A binder for this site on a DinB family protein from a Gemmatimonadota bacterium has to cover small hydrophobic patches scattered among acidic and basic side chains, across a helix and the loop before it. Nothing here is measured in a lab: structures and outcomes alike are computed predictions.

Target sequence: MLPTLLHHLIWADLRTASALDSIAEPPAELLRTWGHLLAAEATWLARLAGREPEVPIWPTLDREACRALMVRNHDELRRWAAAPSADLDATVAYANSRGTRFENRVSDILHHVAMHGMYHRGQVAQEVRRLGGEPVSTDLIFYLREQ

Starting minibinder, 94 residues: MSFLELIKKAFEAAKKGDDESFKKAIEELKKNENFEVVGAATFKYKKKRNFLIVFKFKNESEEALKEAEKAVELFKELGGNPYIANSVLSFVLR

Modelled complex:
Amino acid sequence: MLPTLLHHLIWADLRTASALDSIAEPPAELLRTWGHLLAAEATWLARLAGREPEVPIWPTLDREACRALMVRNHDELRRWAAAPSADLDATVAYANSRGTRFENRVSDILHHVAMHGMYHRGQVAQEVRRLGGEPVSTDLIFYLREQ
Amino acid sequence: MSFLELIKKAFEAAKKGDDESFKKAIEELKKNENFEVVGAATFKYKKKRNFLIVFKFKNESEEALKEAEKAVELFKELGGNPYIANSVLSFVLR
């Protein structure tokens, strides 16, 4: 089930990016929300890889930079979608921005990442609609119907 | 100017906060025959200047792969975090 959720995430992010492309000059706050969604993905991927997070959690990125971060995130997520069970069952330790330590299974973190974007994609879709653009649905069931 | 020289120029410009030189280096990098620039940014992180550049391979010739490996080594020597996997090559300043 986890590979399906990760591929859904990739599909959903691509559709959300397309919806953003329907807005000629997206407001800074829209790009901030989209950038945060992508930075959260990147932060978790860095933690999974034992690397320090490389971007701020609320970055200031233009559309091109957001696309770049998305492409990099998706490349790493595809590798996880193909990972063997032993790697998914492993535990990773990390610290949050306040220095508090946590320990979680890789698979649990990946489930969190697959689900985390739904909240912010909803915010992006709502703002695209408000601005007169072309919003899109990213519901899992629509992804599954296209397969 | 070579791919490696342009990467180094982008790194130095970002380190100095010289956004115009950074953008110029990115525009020259977009002309490369082996790599597509997906995007680039400079930003502040933990009170220092960072950047992100992401490339996709346009081709996987031995020449392109060799040039990518050299870029990875250069970026490690400069103290950055390179990433290379599948068809993506990216650099983030540590």
């Amino acid at each position: 089930m986890l590979p399906t959720l990760l591929h859904h995430l990739i599909w959903a992010d691509l559709r959300t990016a397309s919806a953003l492309d329907s807005i000629a000059e997206p407001p800074a706050e829209l790009l901030r929300t989209w950038g945060h969604l992508l930075a959260a993905e990147a932060t978790w991927l860095a933690r999974l890889a034992g690397r320090e997070p490389e971007v701020p959690i609320w970055p200031t990125l233009d559309r091109e930079a957001c696309r770049a971060l998305m492409v990099r995130n998706h490349d790493e997520l595809r590798r996880w979608a193909a990972a063997p069970s032993a790697d998914l069952d492993a535990t990773v330790a990390y610290a949050n921005s306040r220095g508090t330590r946590f320990e979680n299974r890789v698979s649990d973190i990946l489930h969190h990442v697959a689900m985390h974007g739904m909240y912010h994609r909803g915010q992006v879709a709502q703002e695209v609609r408000r601005l007169g653009g072309e919003p899109v649905s990213t519901d899992l069931i629509f992804y599954l119907r296209e397969q | 100017m070579s791919f490696l020289e342009l990467i180094k120029k982008a790194f130095e410009a970002a380190k100095k906060g010289d956004d115009e030189s950074f953008k110029k280096a990115i525009e020259e990098l977009k002309k490369n025959e082996n790599f597509e620039v997906v995007g680039a940014a400079t930003f502040k992180y933990k009170k220092k200047r960072n950047f992100l550049i992401v490339f996709k391979f346009k081709n996987e010739s031995e020449e392109a792969l060799k040039e990518a490996e050299k870029a990875v080594e250069l970026f490690k020597e400069l103290g950055g975090n390179p990433y290379i996997a599948n068809s993506v090559l990216s650099f983030v300043l540590r």

The binder lays a four-stranded sheet against the target's Glu52 to Arg79. Each mutant is compared with the parent, the best design so far.

The first mutant has tryptophan in place of Tyr45, on strand 1, and serine in place of Ala85, in a loop. Together they push predicted binding upward. Trp45 gives up tyrosine's hydrogen bond to the backbone of target Pro53 but still covers Pro53 through Pro56. Ser85 trades contact with target Arg79 for a hydrogen bond to Asp75, which the binder's Asn86 releases. Either mutation could be responsible, and both carry forward.

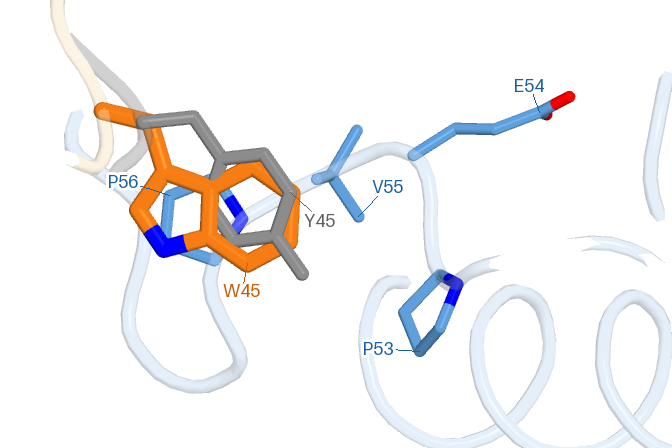
Tryptophan in place of Tyr45 beside target Pro53 through Pro56, with the old side chain gray, the new one orange and the target's residues blue. Dashes in these pictures mark polar contacts in a single prediction; the text goes by what most predictions agree on, which may be fewer bonds.

With aspartate in place of Tyr83, on strand 3, the binder is expected to grip more loosely than the parent. The tyrosine lies against target Arg72, Asp75 and Glu76 and hydrogen-bonds to Asp75. Aspartate pairs with Arg79, but lost ring packing and repulsion from the two acids probably outweigh that.

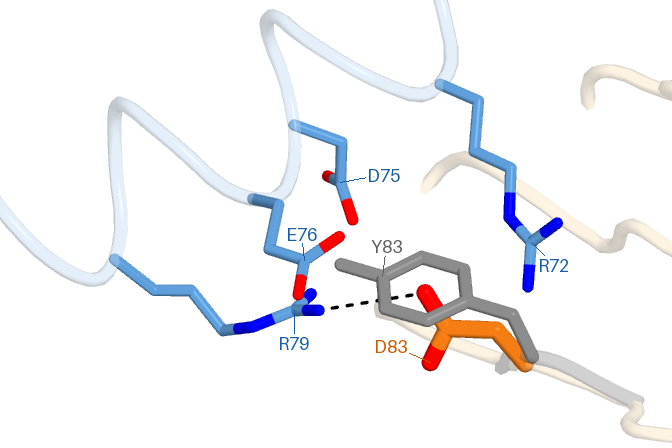
Aspartate in place of Tyr83, with target Arg72, Asp75, Glu76 and Arg79.

Valine in place of Gly39, on strand 1, with glutamine in place of Ser90, on strand 4, sharply reduces modelled engagement. In the parent, Gly39 grazes target Glu64 and Ala68, and Ser90 hydrogen-bonds to Arg72. The mutant has no reliable docked structure, and either larger side chain could be to blame.

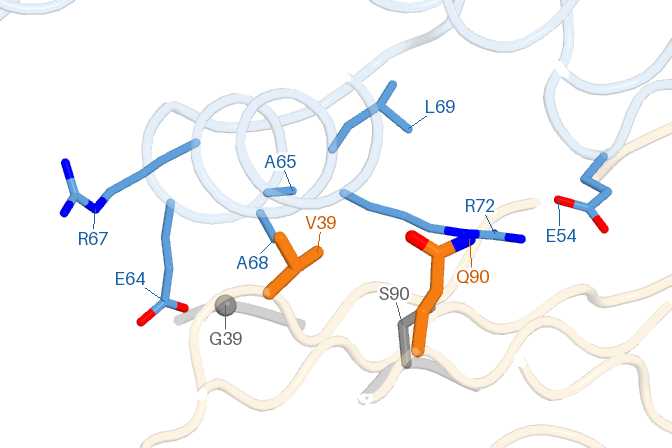
Valine and glutamine in place of Gly39 and Ser90, overlaid on the parent's pose near target Glu64, Ala68 and Arg72.

Isoleucine in place of Phe43, on strand 1, is neutral for predicted binding. Contact shifts from target Val55 and Pro56 to Pro56 and Leu61, apparently an even exchange of hydrophobic surface. The parent keeps phenylalanine.

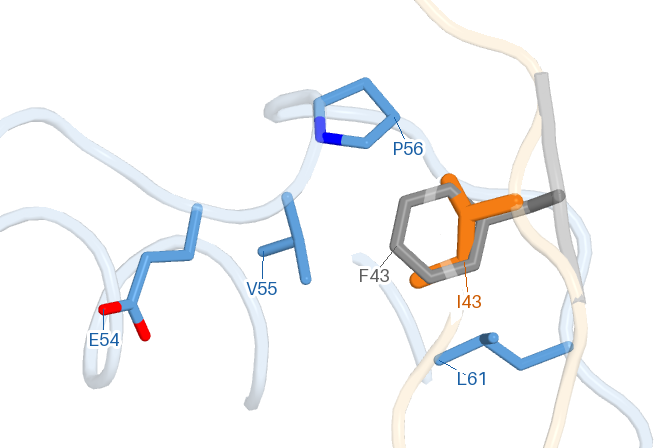
Isoleucine in place of Phe43, with target Val55, Pro56 and Leu61.

Phenylalanine in place of the binder's Val54, on strand 2, drives predicted binding steeply downward. Valine rests on target Ala68, and the mutant finds no convincing placement. The ring is probably too large for the space against the helix.

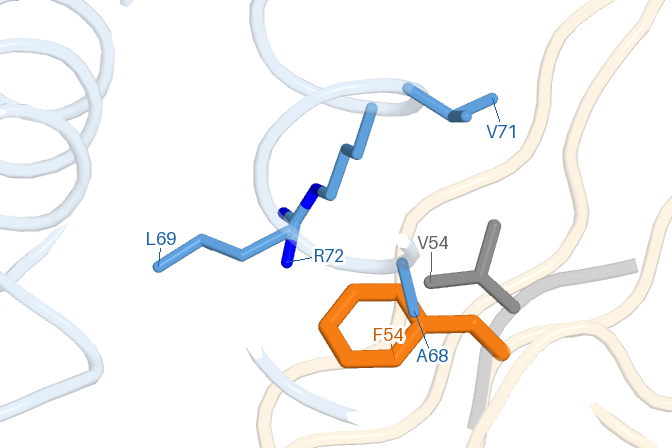
Phenylalanine in place of Val54, with target Ala68, Leu69, Val71 and Arg72.

With glutamate in place of Lys56, on strand 2, the binder should hold about as tightly as the parent. Both side chains touch target Val71. Removing the positive charge near target Arg67 brings no evident benefit, and lysine stays.

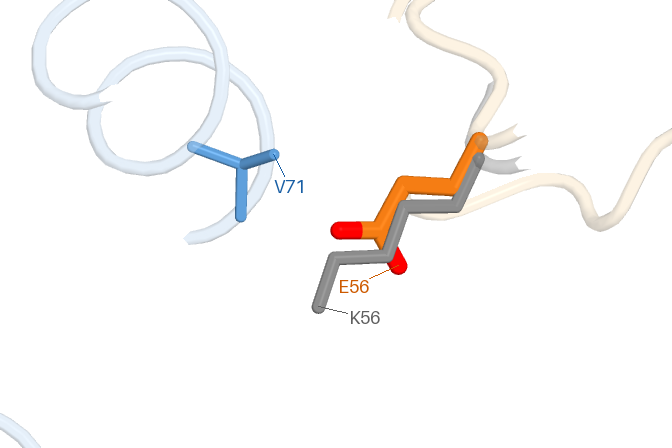
Glutamate in place of Lys56, beside target Val71.

Isoleucine in place of Val92, on strand 4, leaves modelled engagement comparable to the parent's. It keeps contact with target Glu54 and reaches Arg72, which the binder's Ser90 now also leans on, while the binder's Leu52 leaves target Leu69. These shifts may cancel, and valine stays.

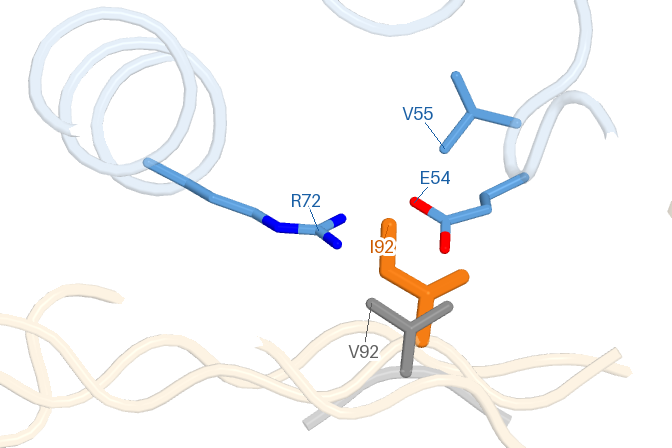
Isoleucine in place of Val92, with target Glu54, Val55 and Arg72.

Glutamine in place of Ala41, on strand 1, is favorable for predicted binding. Alanine only brushes target Leu61 and Ala65. Glutamine packs against both and hydrogen-bonds to the backbone of Thr60 and Asp62, so it plausibly fills a gap while anchoring the target's loop. This mutant becomes the parent.

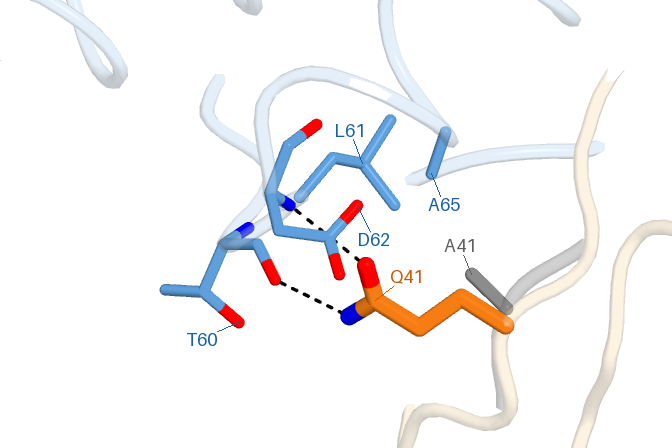
Glutamine in place of Ala41, with target Thr60, Leu61, Asp62 and Ala65.

Glutamate in place of Val92 sends predicted binding far downward. It forms a salt bridge with target Arg72, and the binder's Asn50 and Ser87 gain hydrogen bonds. But it also sits against target Glu54, where uncharged valine and isoleucine are both tolerated, which points to charge repulsion.

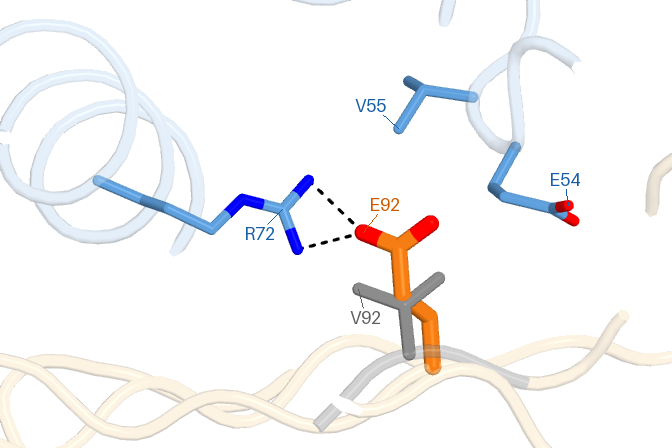
Glutamate in place of Val92, with target Glu54, Val55 and Arg72.

With alanine in place of Gly39, the expected grip is much looser than the parent's. The added methyl meets target Glu64, and the binder's Val38 loses target Val71, although its Ser87 gains a hydrogen bond to Asp75. Even one carbon may disturb how the strand sits on the helix.

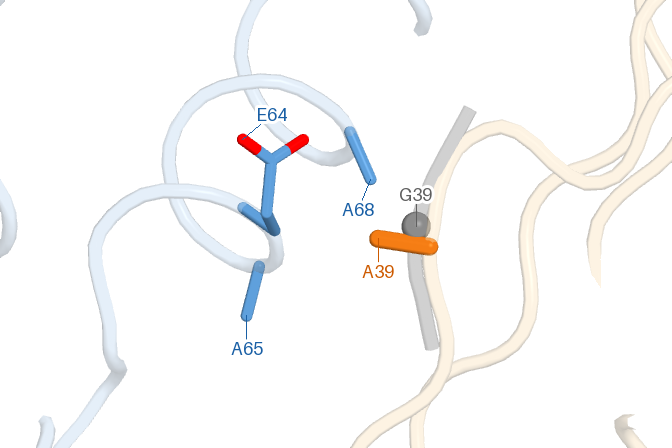
Alanine in place of Gly39, with target Glu64, Ala65 and Ala68.

Glutamate in place of Lys44, on strand 1, leaves modelled engagement about level. Lysine has no lasting contact and glutamate only skims target Pro56, so this position seems peripheral. The mutation is not kept.

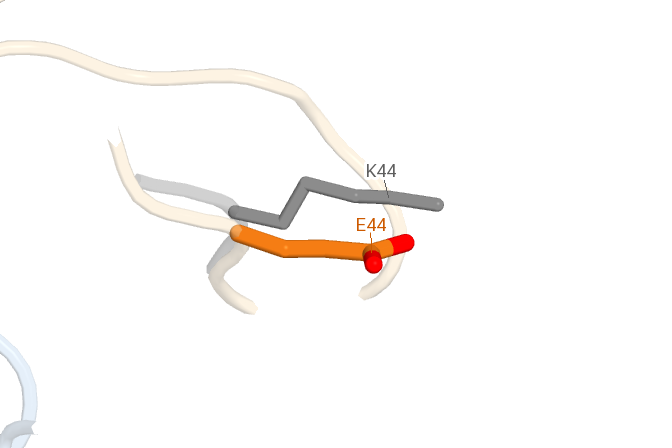
Glutamate in place of Lys44, with no target residue near enough to draw.

Proline in place of Gly39 is strongly unfavorable for predicted binding, and no dependable complex emerges. Proline adds bulk facing target Glu64 and Ala68 and removes a backbone NH, so it may both crowd the helix and distort the strand.

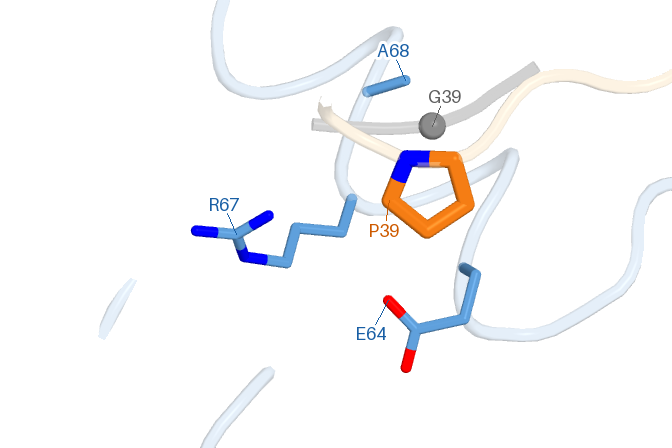
Proline in place of Gly39, with target Glu64, Arg67 and Ala68.

Arginine in place of Lys56 moves predicted binding essentially nowhere. It keeps the contact with target Val71 while bringing positive charge close to Arg67. With glutamate also tolerated, charge seems to matter little here, and lysine remains.

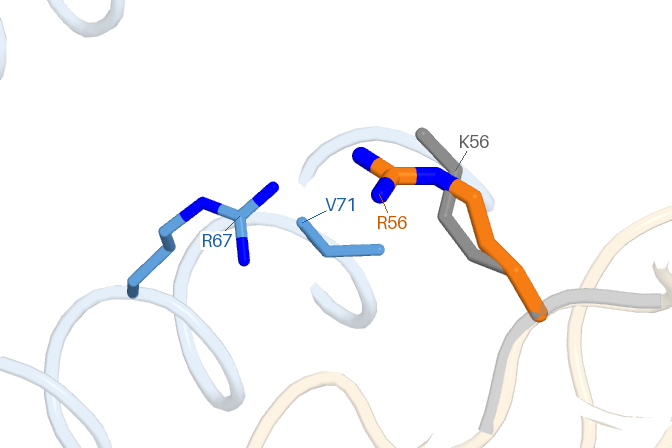
Arginine in place of Lys56, with target Arg67 and Val71.

With tyrosine in place of Lys56 and asparagine in place of Ser85, the binder is predicted to hold far more loosely. Tyrosine still touches target Val71, but asparagine loses serine's hydrogen bond to Asp75. The binder's Tyr83 and Val92 also leave target Arg72 and Glu54, respectively. The loss cannot be assigned to either mutation alone.

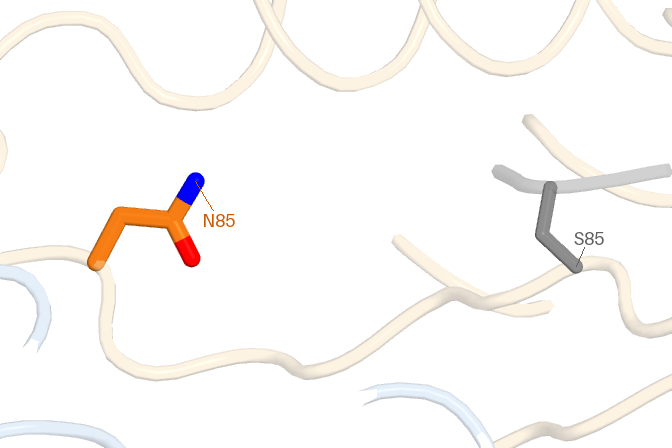
Asparagine in place of Ser85, with the parent overlaid on the new pose and no target residue near enough to draw.

Glutamate in place of Lys44, paired with alanine in place of Val54, reduces modelled engagement. Glu44 again only skims target Pro56. In this parent, Val54 touches target Ala68 and Arg72; alanine keeps only Ala68, while the binder's Leu52 and Val88 pick up target Ala68 and Val71. Since Glu44 alone is neutral, the smaller side chain at 54 is the likely cause.

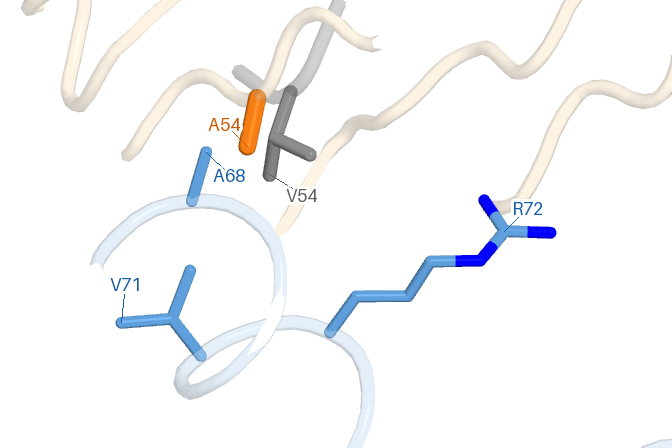
Alanine in place of Val54, with target Ala68, Val71 and Arg72.

Arginine in place of Gln41, with aspartate in place of Ser90, is very unfavorable for predicted binding. These remove the side chains that hydrogen-bond to the target's loop backbone and to Arg72. Aspartate might in principle pair with that arginine, but no credible complex forms, so there are no contacts to show which mutation does the damage.

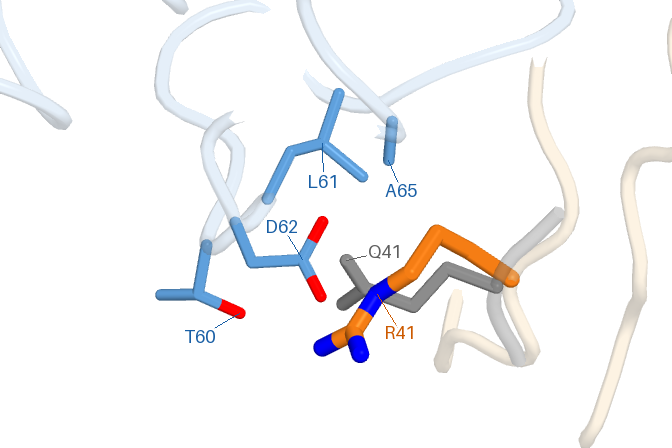
Arginine in place of Gln41, overlaid on the parent's pose near target Thr60, Leu61, Asp62 and Ala65.

Arginine in place of Gly39 pushes predicted binding sharply downward. Despite the opposite charge of nearby target Glu64, the mutant has no trustworthy docked structure. As with alanine and proline, the simplest reading is that the helix leaves no room for a side chain.

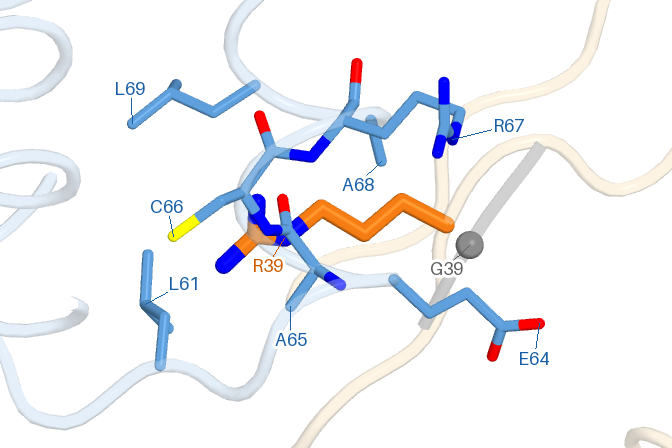
Arginine in place of Gly39, overlaid on the parent's pose near target Leu61 and Glu64 through Leu69.

The best design carries glutamine in place of Ala41, tryptophan in place of Tyr45 and serine in place of Ala85. It is predicted to bind far better than the start, with a confidently modelled interface.

Final sequence: MSFLELIKKAFEAAKKGDDESFKKAIEELKKNENFEVVGAQTFKWKKKRNFLIVFKFKNESEEALKEAEKAVELFKELGGNPYISNSVLSFVLR

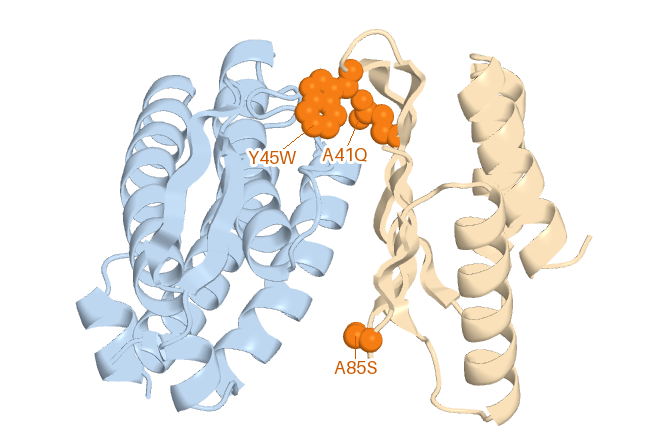
The final complex, with the target pale blue, the binder pale orange and the mutated side chains as orange spheres.

The predictions favor a sheet that sits close against the target's helix. That means glycine at binder position 39 and a mid-sized hydrophobe such as valine at 54, both facing target Ala68, with Val38 alongside. Against the target's loop, they favor glutamine at 41 for backbone hydrogen bonds, phenylalanine or isoleucine at 43, and a broad aromatic at 45, although tryptophan's advantage is seen only together with Ser85.

Around target Arg72 and Asp75, the favored binder residues are uncharged hydrogen-bonders: Tyr83 and, less certainly, Ser85 and Ser90. Position 92 suits valine or isoleucine, while 44 and 56 tolerate either charge. The things to avoid are a side chain at 39, a much larger or smaller one at 54, and acids at 83 or 92, where a salt bridge to a target arginine comes with a target carboxylate next door.